# Nanobody design against ribosomal protein uS15c

The target was the small ribosomal subunit protein uS15c from Mamiellales.

Target sequence: MTRPNLDDESIQMFKTGPNDTGSSSLQIALLTKRIESLTEHLLVNKKDYACQRGLRILLGQRSRLMKYLMKKDRAEYERVMDGLNLRIKSA

Starting nanobody, numbered sequentially along the chain: EVQLVESGGGLVEAGGSLRLSCVASGLTSSISAMAWFRQVPGQEREFVSHISFIFDSTYYADSVKGRFTISRDNAKNAMYLQMNELKPDDTAVYYCAARDLGNTGVRVLGMFSFWGQGTQVTVSS

This is the structural model for those sequences.
């Protein structure tokens, strides 16, 4: 696996404190790392049906957390979405 | 909402090079990755190359590894595919595709929410 781990610089921006391992924001980022890793695996291993099932579960988990965070704290939700979407377009 | 427009296709001799471009417009803030696919008539679209915007990582199909390079330029809102050492087997319509954070597909083609209309690449021997 070539994806950054939990302590990687790219994940630290989603922490809300030094011991923040269970917050919705951090969990969404960690799920996104795993989802992207499985997606890239499936690009070249399209018949890995166990991976497809695992990916579907992770997508559902992230969707539920994103909905929860959007209702609880819209500003934090937007911060997380901006962090995940690394400036594909900026005017 | 998101529109992808490819360019750079054409006719080239075997061993030659082409550079494909894909320009994204519209509401692009949720795009997490982009990819190139290609299609020969009568076959399904085949994965070529992928670039993650979240991890700045790239992936390639085995058939193009070492010959093709995917890259992006955020200032121009563009993605590129540099195709070197082209072979007649690379002849196809090339499509730009984009995955957004809300996509729930788990099959390769379903993992991408937006598609360009394609650009023809023809490699003659």
């Amino acid at each position: 696996m070539t994806r950054p781990n939990l302590d990687d610089e790219s994940i630290q921006m989603f922490k809300t404190g030094p011991n923040d391992t269970g917050s919705s924001s951090l969990q969404i980022a960690l799920l996104t790392k795993r989802i992207e890793s499985l997606t890239e695996h499936l690009l070249v291993n399209k018949k890995d049906y166990a991976c497809q099932r695992g990916l579907r579960i992770l997508l559902g988990q992230r969707s539920r957390l994103m909905k929860y965070l959007m209702k609880k704290d819209r500003a934090e939700y937007e911060r997380v979405m901006d962090g995940l979407n690394l400036r594909i377009k900026s005017a | 909402e998101v529109q992808l427009v490819e360019s750079g296709g054409g006719l080239v001799e075997a061993g030659g090079s082409l550079r494909l471009s894909c320009v994204a417009s519209g509401l692009t803030s949720s795009i997490s990755a982009m990819a190139w696919f290609r299609q020969v008539p009568g076959q399904e679209r085949e994965f070529v190359s992928h670039i993650s915007f979240i991890f700045d990582s790239t992936y390639y199909a085995d058939s193009v590894k070492g010959r093709f390079t995917i890259s992006r330029d955020n200032a121009k809102n563009a993605m590129y595919l540099q195709m070197n050492e082209l072979k007649p087997d690379d002849t196809a319509v090339y499509y730009c595709a984009a995955r957004d954070l809300g996509n729930t597909g788990v099959r390769v083609l379903g993992m991408f929410s937006f598609w360009g209309q394609g650009t023809q690449v023809t490699v003659s021997s």

Every structure and binding effect described here was computed, not measured.

## Round 1: T104R and R107T

With T104R and R107T in CDR3, predicted binding was about the same as at the start. Arg104 grazed the target's Leu59, as threonine had, and also Gly60 and Ser63. Position 107 only brushed the target's Gln52 either way. The starting design was retained.

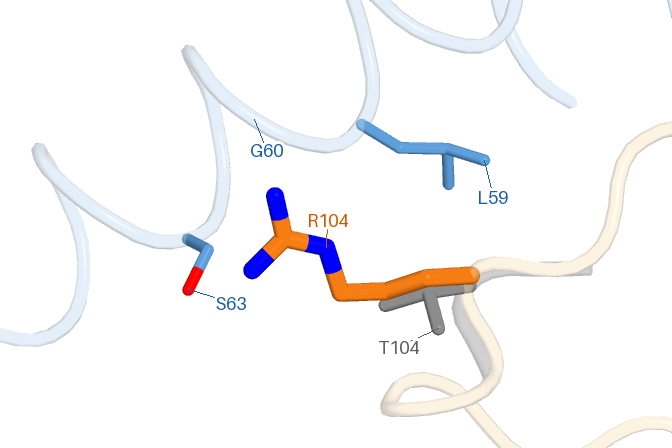
T104R beside the target's Leu59, Gly60 and Ser63, with the old side chain gray, the new one orange and target residues blue. Throughout, dashed lines are the polar contacts of just the one model drawn; the text goes by what most predictions agree on, which may be fewer bonds.

## Round 2: I54V, V106W and M111Y

Combining I54V in CDR2 with V106W and M111Y in CDR3 had a strongly negative predicted effect. Ile54 had rested on the target's Glu36, Val106 on Gln52, Leu55 and Arg56, and Met111 on Thr39. The larger aromatics may have crowded the interface, but no reliable pose emerged to test this, and the replacements were dropped.

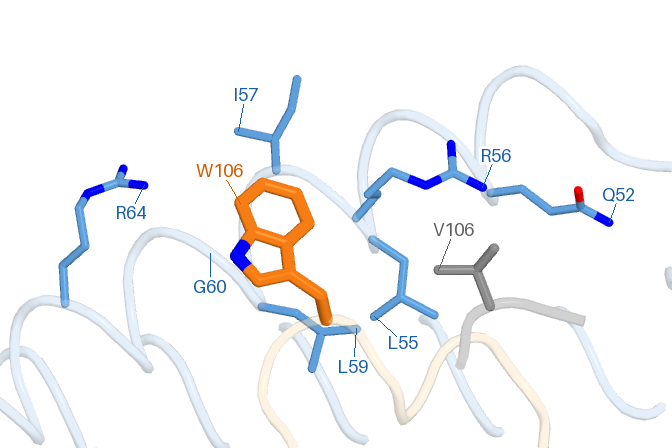
V106W, overlaid on the earlier pose, near the target's Gln52, Leu55, Arg56 and Leu59.

## Round 3: F55L and S57R

The variant with F55L and S57R in CDR2 was predicted to bind more tightly. Phe55 had lain against the target's Pro4, Lys33 and Glu36, whereas leucine settled on Glu36 and Ser37. Arg57 turned serine's hydrogen bond to the target's Glu40 into a salt bridge, and the binder's Ile54 gained a backbone hydrogen bond to Arg87. Charge pairing plausibly helped, though the replacements were not separated. Both were carried forward.

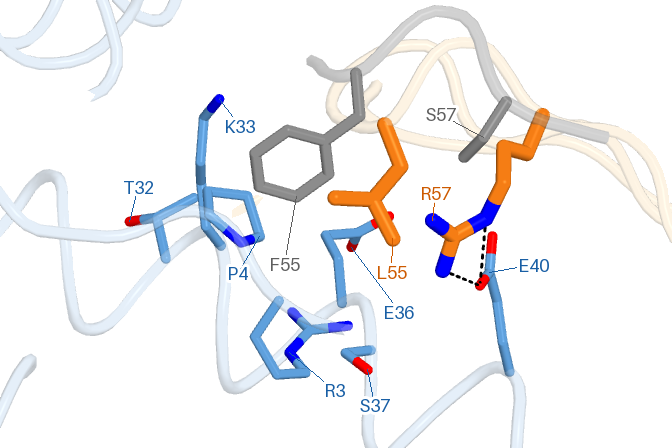
F55L and S57R with the target's Lys33, Glu36, Ser37 and Glu40.

## Round 4: S29Y, R99N and T104I

S29Y in CDR1, together with R99N and T104I in CDR3, made predicted binding much weaker than in the best design so far. No dependable pose was found. Ser29 and Thr104 had made only glancing contacts, but Arg99 had formed a salt bridge with the target's Glu36. Neutral asparagine cannot do that, making it a likely culprit. The set was discarded.

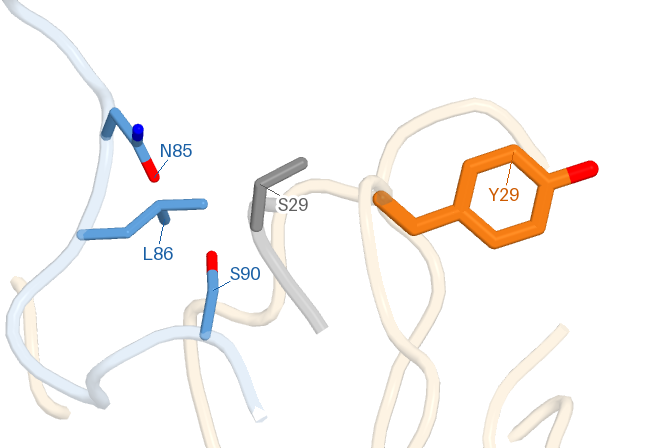
S29Y, overlaid on the earlier pose, near the target's Asn85, Leu86 and Ser90.

## Round 5: S30N and R107L

S30N in CDR1 and R107L in CDR3 left predicted binding essentially unchanged. Old and new side chains alike merely skimmed the target, at Asn85 and Gln52 respectively, and the binder's Val106 slipped off Gln52. Neither replacement was kept.

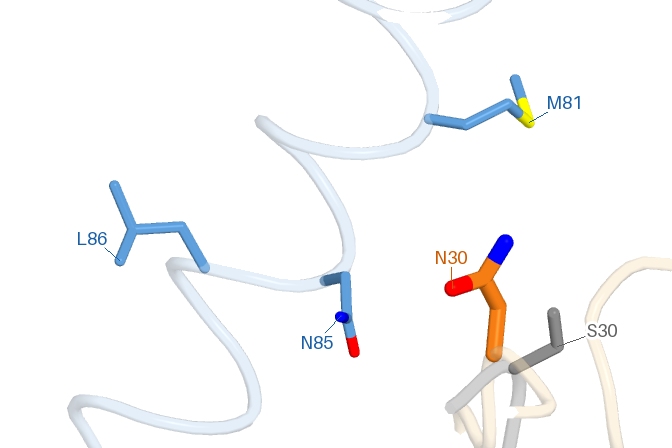
S30N near the target's Met81, Asn85 and Leu86.

## Round 6: S29P and S52R

For S29P in CDR1 with S52R in CDR2, the predicted effect was strongly negative. Pro29 lost serine's faint contact with the target's Asn85. Arg52 replaced a hydrogen bond to the target's Glu36 with salt bridges to Glu36 and Glu40. However, the binder's Phe53 left Ile88, and Ile54 lost both Thr32 and its backbone bond to Arg87. Fitting the long arginine may have displaced these neighbors. The pair was dropped.

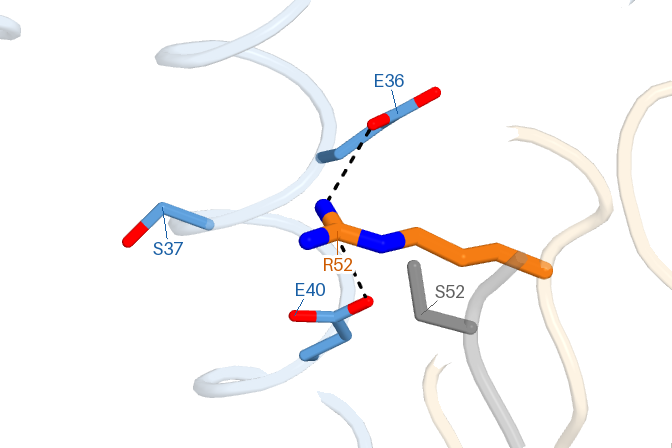
S52R with the target's Glu36, Ser37 and Glu40.

## Round 7: L101W, N103M and V106W

A CDR3 carrying L101W, N103M and V106W was predicted to bind more weakly. Trp101 kept the backbone hydrogen bond to the target's Arg62 and traded Leu84 for packing on Arg62, Met66 and Met81. Met103 pressed more closely on the target's Leu59, while Trp106 gave up Gln52 and Leu55 for Leu59. The binder's Val108 came away from Leu43 and Lys46, suggesting that the added bulk shifted the loop. None was kept.

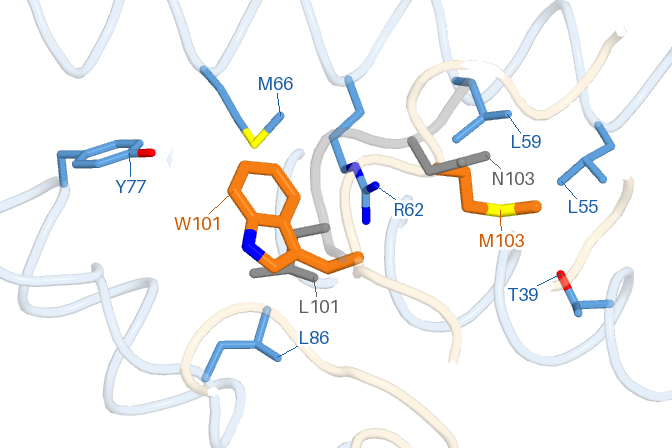
L101W and N103M near the target's Leu55, Leu59, Arg62 and Met66.

## Round 8: G26A and T28G

The predicted effect of G26A and T28G in CDR1 was neutral. Position 26 had no stable target contact in either form, and Gly28 lost only threonine's slight touch on the target's Lys89. The best design so far stood.

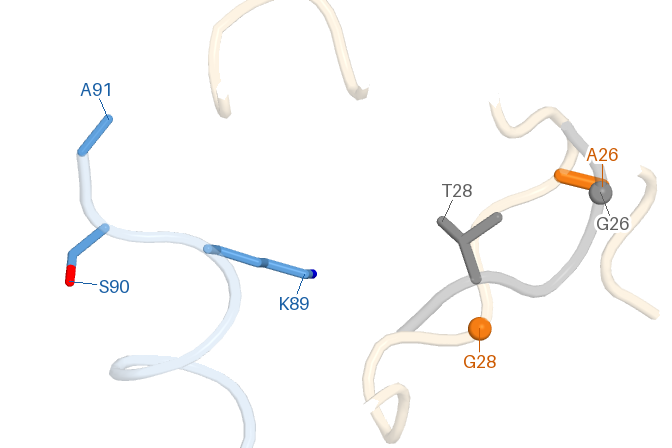
T28G and G26A near the target's Lys89, Ser90 and Ala91.

## Round 9: D56S, G102L and M111F

D56S in CDR2, with G102L and M111F in CDR3, gave tighter predicted binding. Ser56 brushed the target's Arg87 and Ala91, where aspartate had made no lasting contact. Leu102 reached the target's Met66 and Met81, which glycine had left untouched. Phe111 kept methionine's contacts with Thr39 and Leu42 and exchanged Leu43 for Leu55. Covering more nonpolar surface probably outweighed the loss of the binder's Ser52 hydrogen bond to Glu36. All three were carried forward.

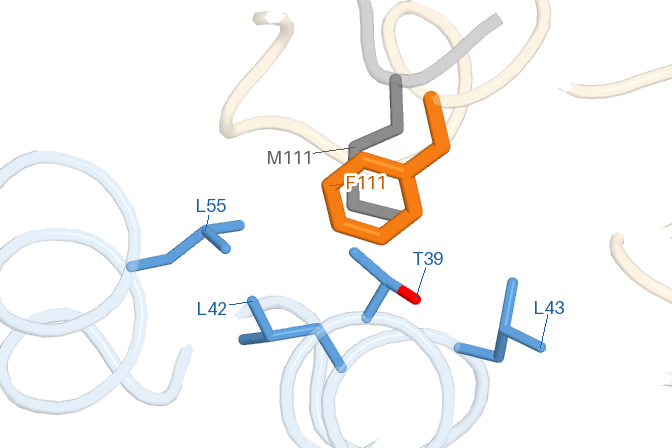
M111F among the target's Thr39, Leu42, Leu43 and Leu55.

## Round 10: S29A, R107S and L109D

With S29A in CDR1 and R107S and L109D in CDR3, the predicted effect was positive. The replaced residues' contacts did not explain this: Ala29 and Asp109 had no stable ones, and Ser107 grazed the target's Gln52 as arginine had. The benefit may have been indirect, since the binder's Ser30 gained a hydrogen bond to Asn85, His50 packed on Glu40 and Ile54 on Thr32, although CDR3 lost some packing. This became the best design so far.

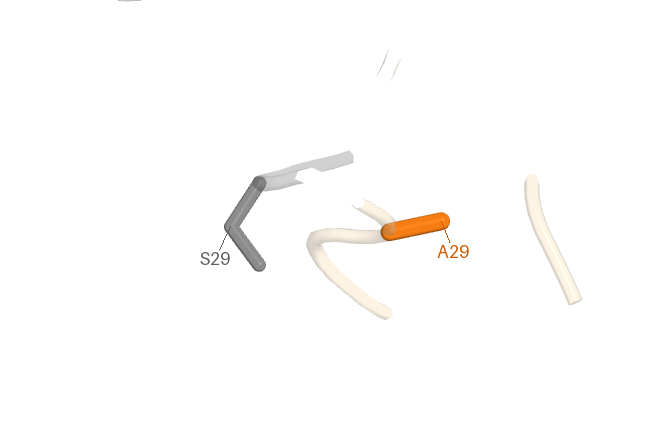
S29A, with the old binder overlaid on the new pose and no target residue near enough to draw.

## Round 11: H50N, R99Y and L102F

H50N in CDR2 plus R99Y and L102F in CDR3 weakened predicted binding sharply and left no trustworthy pose. His50 had lain on the target's Glu40 and Leu43, and Leu102 on Met66 and Met81. As in round 4, Arg99 lost the charge that paired with the target's Glu36, a suggestive but unisolated common factor. The set was discarded.

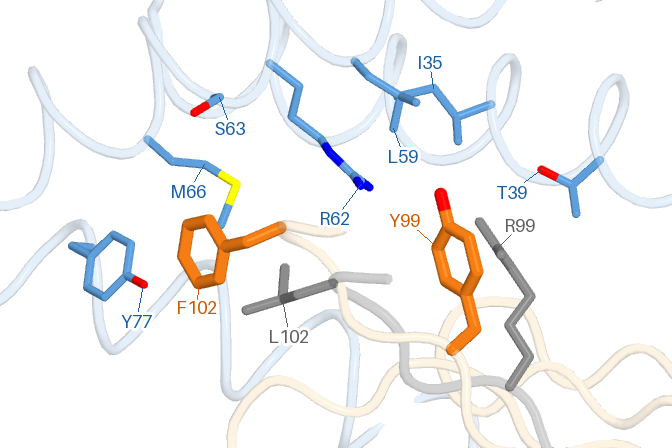
R99Y and L102F near the target's Ile35, Thr39, Arg62 and Met66.

## Round 12: S56D, R57S and S107K

Reverting CDR2 through S56D and R57S, alongside S107K in CDR3, had a negative predicted effect. Ser56 had by now been hydrogen-bonded to the target's Arg87, whereas aspartate contacted Arg3. Ser57 reduced the Glu40 salt bridge to a hydrogen bond, and Lys107 still only skimmed Gln52. This supported Ser56 and Arg57 without separating them, and both stayed.

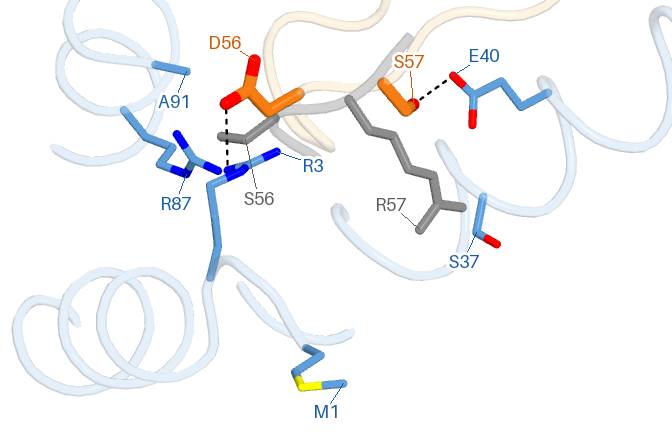
S56D and R57S with the target's Arg3, Ser37, Glu40 and Arg87.

## Round 13: S52D and F111W

The design with S52D in CDR2 and F111W in CDR3 was predicted to bind far more weakly. Where Ser52 no longer made steady contact, aspartate put a negative charge beside the target's Glu36, probably causing repulsion. Trp111 kept the target's Thr39 and Leu42 but swapped Leu55 for Leu43. Neither was adopted.

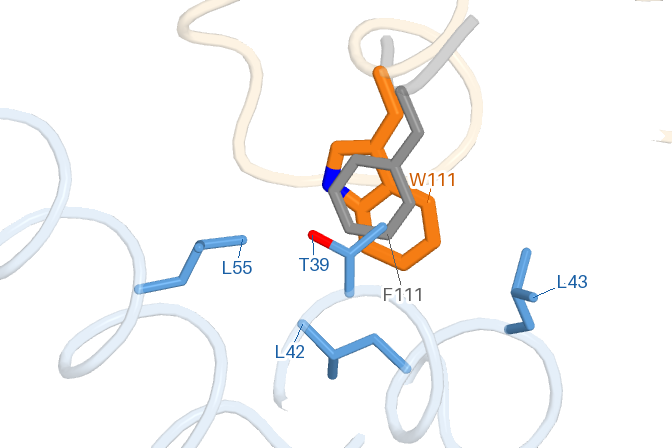
F111W among the target's Thr39, Leu42, Leu43 and Leu55.

## Round 14: S32L, L55F and L101F

Predicted binding fell steeply with S32L in CDR1, L55F in CDR2 and L101F in CDR3. Leu32 touched the target's Glu36 but could not hydrogen-bond to it as serine had. Phe55 exchanged the target's Ser37 for Glu40, and Phe101 added packing on Thr32, Arg62, Met66 and Met81. The binder's Ile54 lost Thr32 and Lys33, perhaps through crowding. All three were dropped.

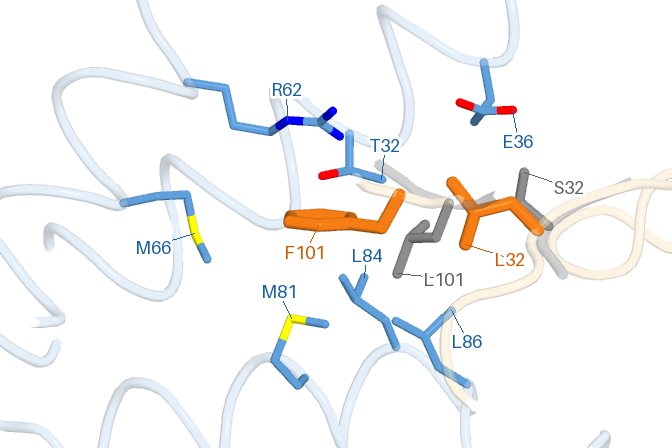
L101F and S32L near the target's Thr32, Glu36, Arg62, Met66 and Met81.

## Round 15: L55G, S56G and V106T

L55G and S56G in CDR2, with V106T in CDR3, were predicted to weaken binding greatly. The glycines gave up leucine's packing on the target's Lys33, Glu36 and Ser37 and serine's hydrogen bond to Arg87, and may also have loosened the loop. Thr106 rested on the target's Arg56 as valine had. The set was not kept.

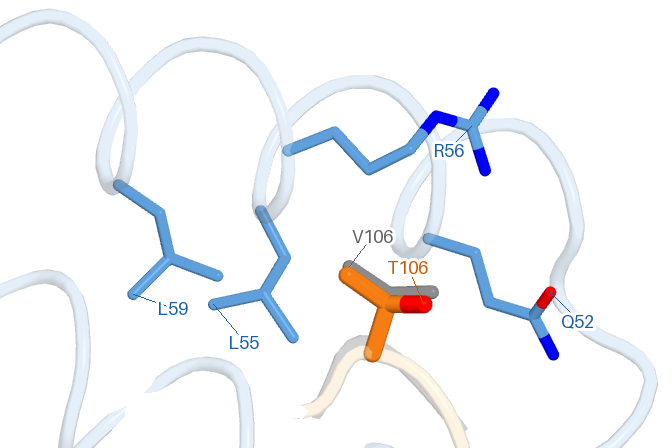
V106T near the target's Gln52, Leu55, Arg56 and Leu59.

## Round 16: S32R and S56R

S32R in CDR1 and S56R in CDR2 produced a large negative predicted effect. Arg32 turned the hydrogen bond with the target's Glu36 into a salt bridge, but came close to the like-charged Arg62. Arg56 lost serine's bond to the target's Arg87 and found no steady partner. The target's own arginines may have repelled both, and the pair was dropped.

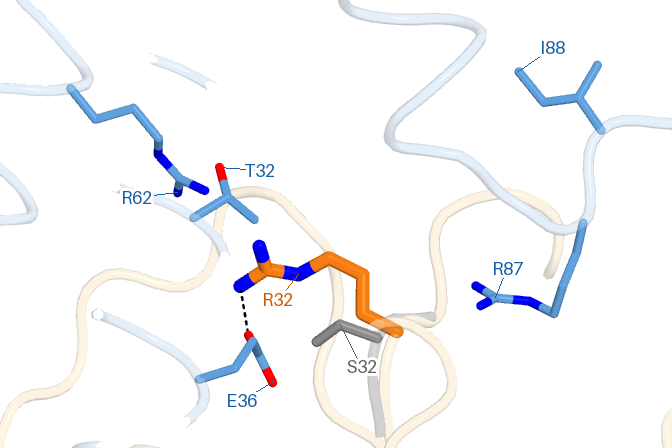
S32R with the target's Thr32, Glu36, Arg62, Arg87 and Ile88.

## Round 17: I31E, S32K and H50F

With I31E and S32K in CDR1 and H50F in CDR2, the nanobody was predicted to bind much more weakly. The pose shifted. Glu31 hydrogen-bonded to the target's Asn85, where isoleucine had grazed Ile88, and Lys32 abandoned serine's bond with Glu36 to lie on Ile88. Phe50 kept histidine's contacts with Glu40 and Leu43. The binder's Phe53 lost Ile88, possibly displaced by the lysine. None was retained.

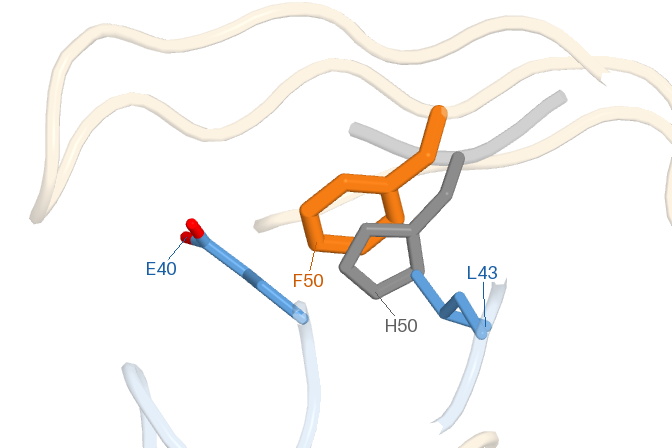
H50F against the target's Glu40 and Leu43.

## Final design

The round 10 design was the best overall. It carried S29A, F55L, D56S, S57R, G102L, R107S, L109D and M111F, had a confidently modelled interface, and was predicted to bind far more tightly than the start.

Final sequence: EVQLVESGGGLVEAGGSLRLSCVASGLTASISAMAWFRQVPGQEREFVSHISFILSRTYYADSVKGRFTISRDNAKNAMYLQMNELKPDDTAVYYCAARDLLNTGVSVDGFFSFWGQGTQVTVSS

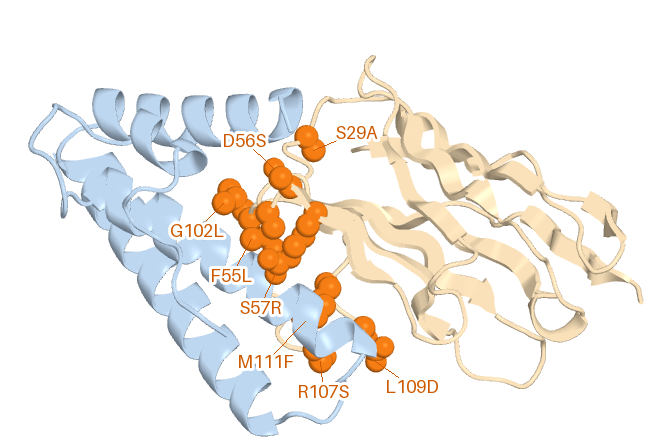
The final complex, with the target pale blue, the binder pale orange and side chains that differ from the start as orange spheres.

## What the target wants from a binder

The predictions favored positive charge at particular sites along the target's acidic helix face: binder Arg99 against Glu36, and Arg57 against Glu40. They also favored small polar binder residues, with Ser30, Ser32 and Ser56 hydrogen-bonding to the target's Asn85, Glu36 and Arg87.

Nonpolar side chains supplied much of the rest. Binder Phe47, Val108, Phe111 and Phe112 covered the target's patch around Leu42 and Leu43, while Leu101 and Leu102 covered Met66, Met81 and Leu84. Binder Phe53 and Ile54 held the target's Ile88, and Leu55 lay along Lys33, Glu36 and Ser37.

The predictions argued against removing binder Arg99, putting large residues at 32, either charge at 52, aromatics at 101, tryptophan at 106, or glycines at 55 and 56. Because replacements always came in groups, these remain inferences. Extra salt bridges or packing did not ensure tighter predicted binding when existing contacts were lost.